Q: The target is a bacterial peptidase M12B domain-containing protein, with this sequence: MASVRSLMQCIGADTSGSSSVLRDFFGFLRARVPTDPDTTVTAEVSLLDQVRGVQGRHVHLNVIQVGFDLVTDLDGAWEMLDYCVYRTRAIYRTRSLGVGRVLHFEVVSSEAQGFDDIGSRDEAQDLWQSFDVDNNGIDVFVTRANSSPILGRSPVDGDCDKDGNDDGLWGGDLNRTFDGLSRTFAHEIGHYLSLEHNHGNNNCPTTTAGRNRLMAQTGCAISVRTSVNLTSGEGSDARSHCIVRSGC

The starting binder is a nanobody, numbered sequentially along its chain: QVQLQESGGGLVQAGDSLRLSCAASGRTDDIVNMGWFRQAPGKEREFVAGIFLRNGRTHYADFVKGRFTISRDNVKNTVYLQMNSLKPEDTAVYYCAALLKRQKLRPDVSYFYWGQGTQVTVSS

Computed backbone of the complex, before any changes:
């Protein structure tokens, strides 16, 4: 087990100052830092989840909010994004892949240029090609709205650096349920990590086990809450992706 | 880099029409979206209209209310803003803006490349 300082450096926390751990920890919550003691406890649990996430092979995430403010625009948006991260941790942990550092970024409505409402598959791709976070996390975009016929989109086998065309993914929109958005969020991360659908175009799996897979399309899934299974082969493929980091 | 050259501004009377043009040059293959913003004296710059260059889908600020239309000519790398039924409150400097691929996210920055602006003045 690595030392606490070593684990903090592994999640990318600045260990040079007295508030470095809190700064990274509250990066998501800075504009929403509450006076409520219960929120403080939630923040400490989130840091523990990050530390647990880097003990084995893991990914880091950048959750990029497009066209909504977590404080003023949508009630419950931060809870929904936090649930997406929670579900992603739970799903991939079944196959020994952790989620370490999670940071939040915002493309404010005035800068979103219409990307806050995805209108087509091409626009989803245009979105992740337009904005990057300059670190080693996967860029996962969540938009205010979705006028397109799809629920999310990702390159299959996404890039490991931020100088290519496949260096992000669209994880869905806020007009979804908690379980629906979080499943799409985790599903698209699966694509980024080289996972394909477990079925062909236009054909759902014919078995319950097949329809309970994370990599089944939403229309094929038995339930967005429970259809989140990964196989051992999918786990091995995901852990082998070049953006996956060694344990700390 | 990308250079943006606006043209077509001027002085008109209320109710008139005016067409703005913005020609892009330089690394135009990297442009994802182009649009128009405006800034009236003493006010902040505000979004007017934008267009996705790949598929032509448009979006407008609420105050436009169908009076303005953005369009594109991909061969000339030019976008246009057709402004109809102009009102005195439309008086502003109109700026062309382009969003290029791979903008690095950071707080308190604009991600657009900007033209120099063209003055539109609407008299009563």

A: Every structure and effect described here is computed, with outcomes drawn from comparing predicted interfaces rather than from measurement.

Q: Do the binder edits Val32Ala and Arg102Asn leave binding intact?

A: No, predicted binding is badly impaired, and no reliable complex emerges. In the parent sequence, Val32 in CDR1 rests against the target's Phe115 and Asp126, while Arg102 in CDR3 hydrogen-bonds to target Gln129, Ser130, Gly164 and Asn165. Both replacements are shorter and may fall short of their partners, but their effects can't be separated.

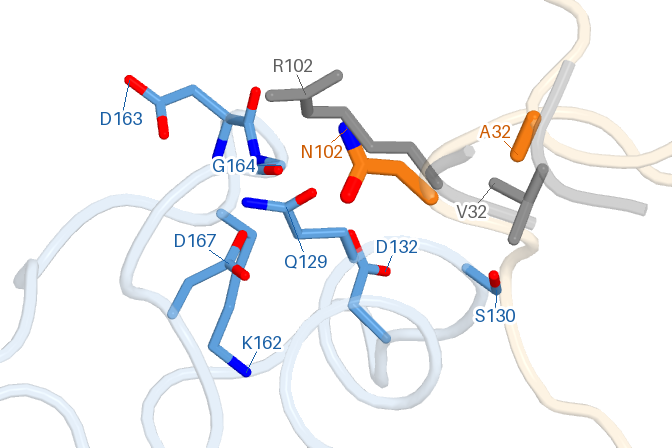
Arg102Asn and Val32Ala near target Gln129, Ser130 and Asp163, with old side chains gray, new ones orange and target residues blue. Here and below, any dashes link polar atoms that lie close in one sampled model; the description keeps to bonds found in a majority of the models.

Q: Do Lys101Gln and Tyr111Arg do anything to binding at all?

A: Yes, they are predicted to weaken it severely, leaving the pose uncertain. Both sit in CDR3. Lys101 only grazes target Gln129 and Ser130, whereas Tyr111 lies against target Glu111 and Phe131. Losing that aromatic packing is a plausible cause, though neither edit is tried alone.

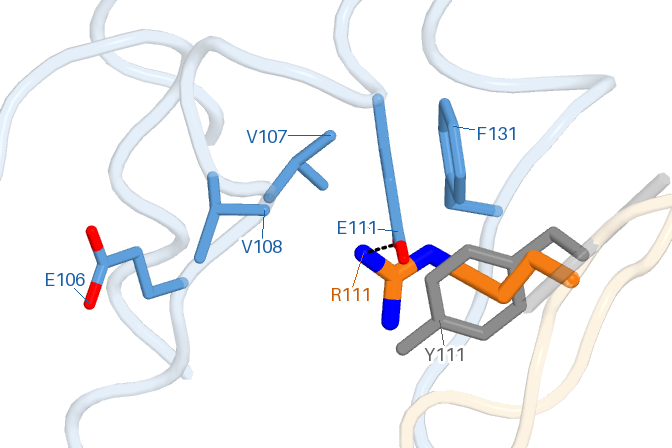
Tyr111Arg beside target Glu111 and Phe131.

Q: Does Phe112Met improve complementarity with the target?

A: No, predicted binding is about the same, so the parent sequence stays. This CDR3 phenylalanine touches target Glu111 and Gln113, and methionine keeps only Gln113. An aromatic ring seems dispensable here.

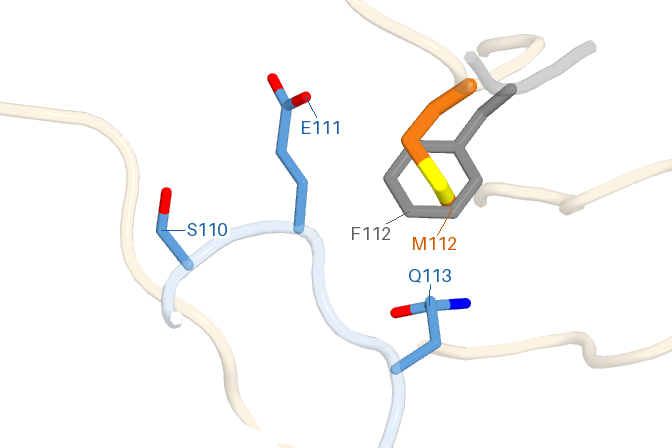
Phe112Met beside target Glu111 and Gln113.

Q: Does binding survive Val32Gly with Leu105Val?

A: No, it is predicted to suffer greatly, with no dependable pose. Glycine removes the side chain that meets target Phe115. Leu105 in CDR3 nestles among target Ile64, Phe105, Phe131 and Val133, a hydrophobic patch that the shorter valine may fill poorly. Either loss could be responsible.

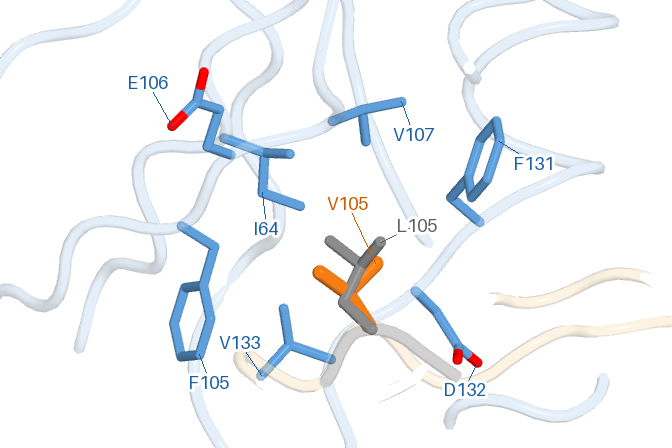
Leu105Val among target Ile64, Phe105, Phe131 and Val133.

Q: Do Phe52Leu and Arg57Thr have any effect?

A: Yes, modelled binding is far weaker, and the binder can't be placed reliably. In CDR2, Phe52 covers target Gly114, Phe115 and Glu123. Arg57 forms a salt bridge with that glutamate and hydrogen-bonds to the target's Asp117 backbone. The pair gives up both a broad ring and a complementary charge, so the blame can't be divided.

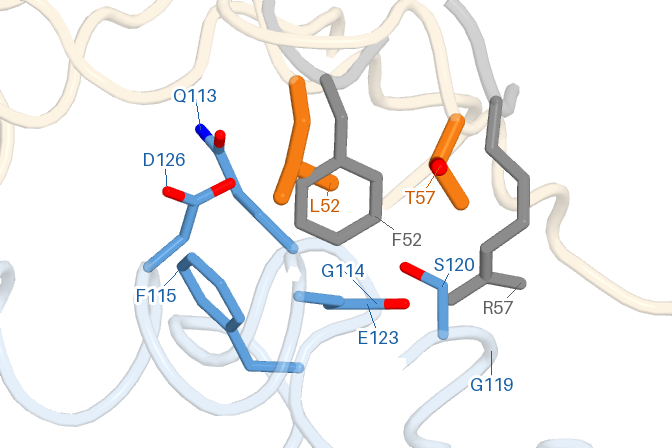
Phe52Leu and Arg57Thr near target Gly114, Phe115 and Glu123.

Q: Do Arg54Val and Phe112Met together improve the fit?

A: Yes, predicted binding improves, and this variant becomes the parent sequence. Arg54 in CDR2 touches target Asp122 and forms a salt bridge with Asp126; valine simply packs against both. Met112 touches target Glu111 and Gln113, as phenylalanine does. Since Phe112Met alone is neutral, Arg54Val probably drives the gain. Compact packing may be worth more than a salt bridge that has to pin down a flexible side chain.

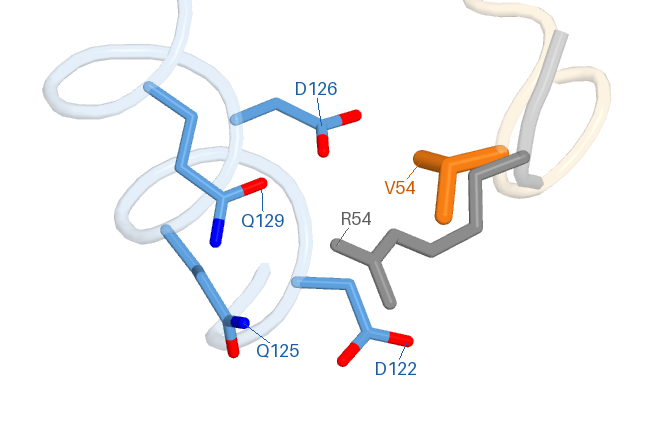
Arg54Val beside target Asp122 and Asp126.

Q: Does Asn33Ser leave binding intact?

A: No, predicted binding is impaired. Asn33 in CDR1 touches target Gln113 and hydrogen-bonds to its backbone. Serine keeps the touch but loses the bond, apparently with nothing to compensate.

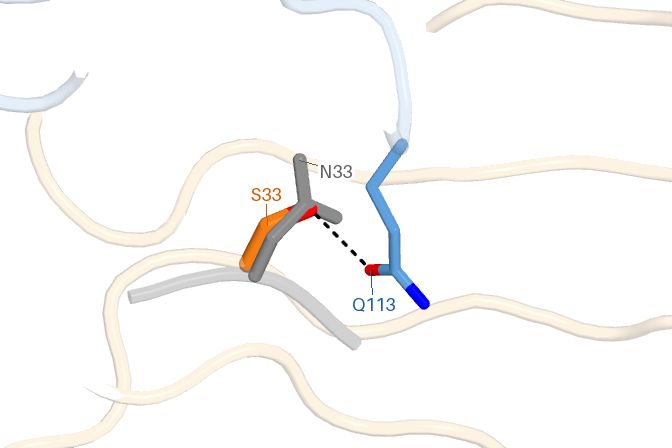
Asn33Ser beside target Gln113.

Q: Does Arg102Val change binding at all?

A: Yes, the prediction is much weaker binding, with no trustworthy pose. In the current parent sequence, Arg102 forms salt bridges with target Asp132 and Asp167 and hydrogen-bonds to the backbones of Lys162 and Gly164. Valine has neither the reach nor the charge, which likely explains the loss in this acidic region.

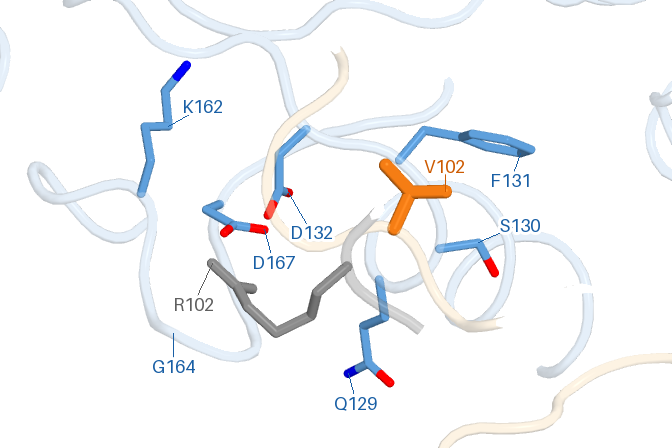
Arg102Val, overlaid on the parent sequence's pose, near target Asp132, Gly164 and Asp167.

Q: Does Asn33Thr improve complementarity?

A: Yes, modelled binding improves, and the edit joins the parent sequence. Like serine, threonine loses the hydrogen bond to target Gln113, but it packs against both Gln113 and Phe115. Its extra methyl group seems to supply the compensation that serine lacks.

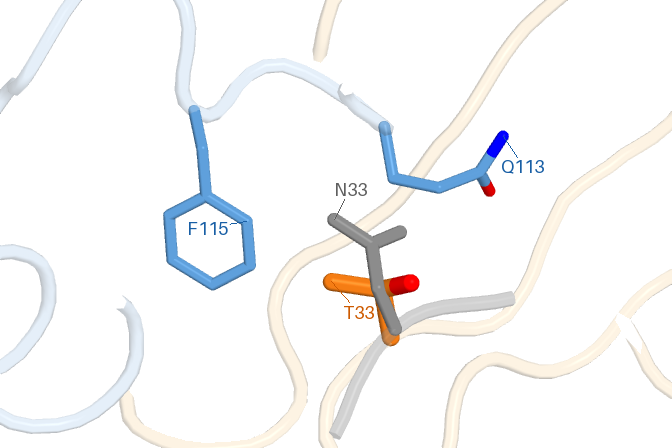
Asn33Thr beside target Gln113 and Phe115.

Q: Is binding preserved with Leu105Arg?

A: No, it is predicted to be far worse, and no convincing complex forms. Leucine sits against target Ile64, Phe105, Phe131 and Val133, while its backbone pairs with Asp132. A long, charged side chain probably can't settle into that nonpolar patch, even on a target rich in acidic residues.

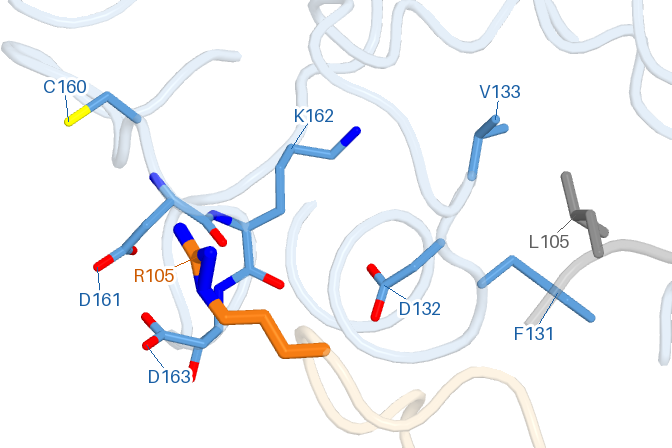
Leu105Arg, overlaid on the parent sequence's pose, near target Phe131, Asp132 and Val133.

Q: Do Phe52Gly and Arg102Glu affect binding?

A: Yes, computed binding drops sharply, with the pose unresolved. Glycine removes the ring lying over target Gly114 and Phe115, and glutamate puts a negative charge where arginine pairs with target Asp167. Repulsion would fit the earlier losses at binder position 102, but the missing ring could matter too.

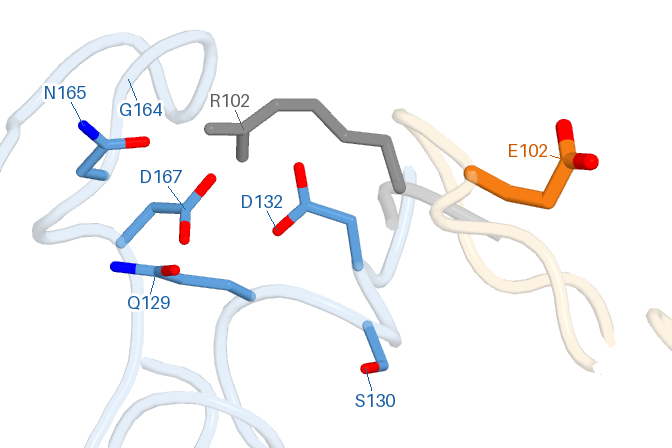
Arg102Glu near target Asp132, Asn165 and Asp167.

Q: Does Val54Ser make a better match to the target?

A: No, predicted binding worsens. Serine gains a hydrogen bond to target Asp126 but gives up valine's packing on Asp122 and Asp126. Both arginine and serine make polar contacts here and fare worse, suggesting that this spot rewards compact nonpolar bulk despite its acidic neighbors.

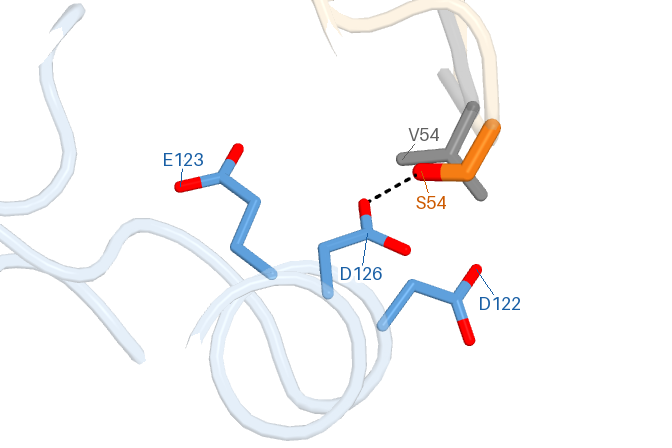
Val54Ser beside target Asp122, Glu123 and Asp126.

Q: Do Arg57His and Met112Gln leave binding intact?

A: No, predicted binding is greatly impaired, with no credible placement. Histidine is shorter than arginine and mostly uncharged, so it is unlikely to keep the links to target Glu123 and Asp117. Glutamine makes the side chain against target Gln113 more polar. Both variants that replace Arg57 fare badly, but each carries a second edit.

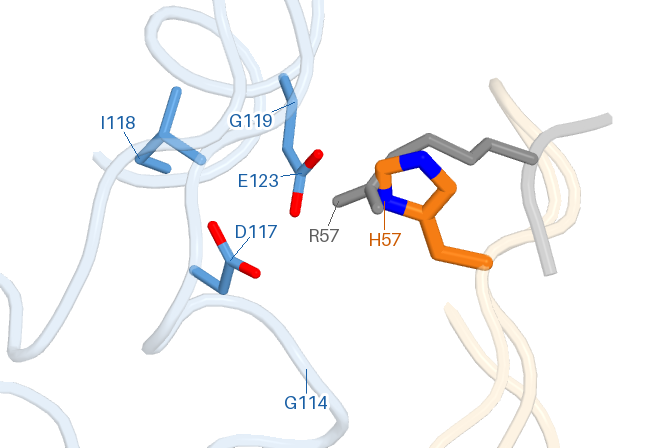
Arg57His near target Asp117, Gly119 and Glu123.

Q: Do Asp108Gly and Val109Ala do anything to binding?

A: Yes, they are predicted to strengthen it, and both enter the parent sequence. Neither original CDR3 residue has a steady target contact; afterward, Gly108 still has none and Ala109 just brushes target Glu111. The contacts don't explain the gain. Removing a negative charge near an acidic target or easing the loop's shape might contribute, but neither edit can be singled out.

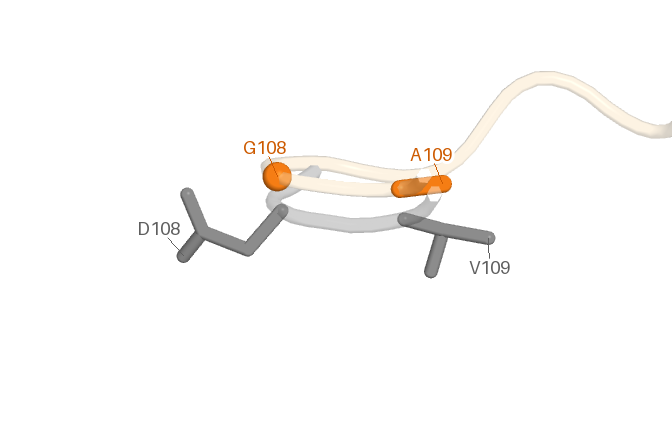
Val109Ala and Asp108Gly, with no target residue close enough to be drawn.

Q: Does Ser110Lys improve complementarity?

A: No, predicted binding is essentially unchanged, and the edit isn't kept. Serine in CDR3 only skims target Glu111. Lysine packs against it but forms no salt bridge, so a nearby opposite charge seems insufficient by itself.

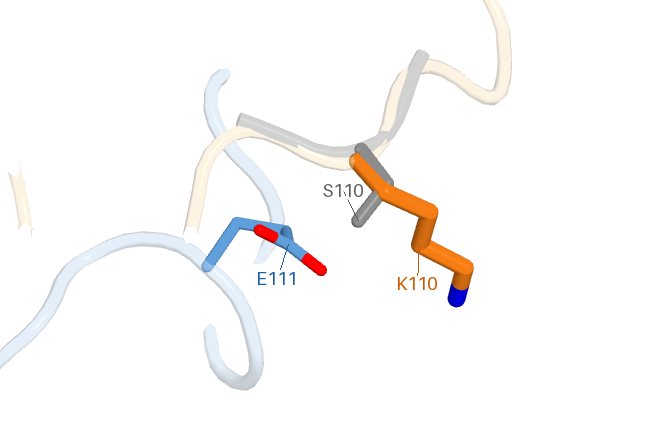
Ser110Lys beside target Glu111.

Q: Which design is best overall?

A: The one carrying Asn33Thr, Arg54Val, Asp108Gly, Val109Ala and Phe112Met. It has a confidently modelled interface and far better predicted binding than the start. Its sequence is: QVQLQESGGGLVQAGDSLRLSCAASGRTDDIVTMGWFRQAPGKEREFVAGIFLVNGRTHYADFVKGRFTISRDNVKNTVYLQMNSLKPEDTAVYYCAALLKRQKLRPGASYMYWGQGTQVTVSS

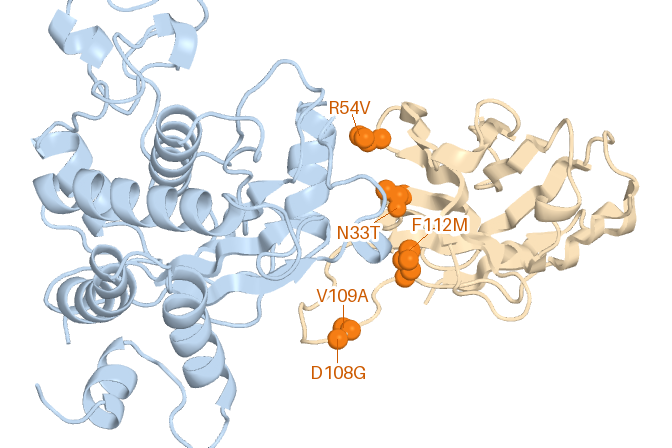
The whole final complex, with the target pale blue, the binder pale orange and side chains that differ from the start as orange spheres.

Q: What does this target want from a binder?

A: In CDR3, the predictions favor a long, positive side chain at position 102 facing the target's acidic residues around Asp132 and Asp163, and a hydrophobic leucine at 105 against target Ile64, Phe131 and Val133. Binder residues 102, 103 and 105 also pair their backbones with the target's stretch from Gln129 to Asp132.

In CDR1 and CDR2, they favor small, branched side chains: threonine at 33 against target Gln113 and Phe115, and valine at 54 against target Asp122. The binder's Val32, Phe52 and Tyr111 supply further packing, and Arg57 pairs with target Glu123. These look worth keeping, though they are only ever changed alongside another residue. Binder position 112 accepts phenylalanine or methionine, 110 accepts serine or lysine, and glycine and alanine do well together at 108 and 109.

The predictions argue against shortening Arg102 or reversing its charge, putting arginine at 105, and trimming 33 or 54 to serine. Positive charge appears to pay at particular sites on this acidic surface, while elsewhere close packing is favored.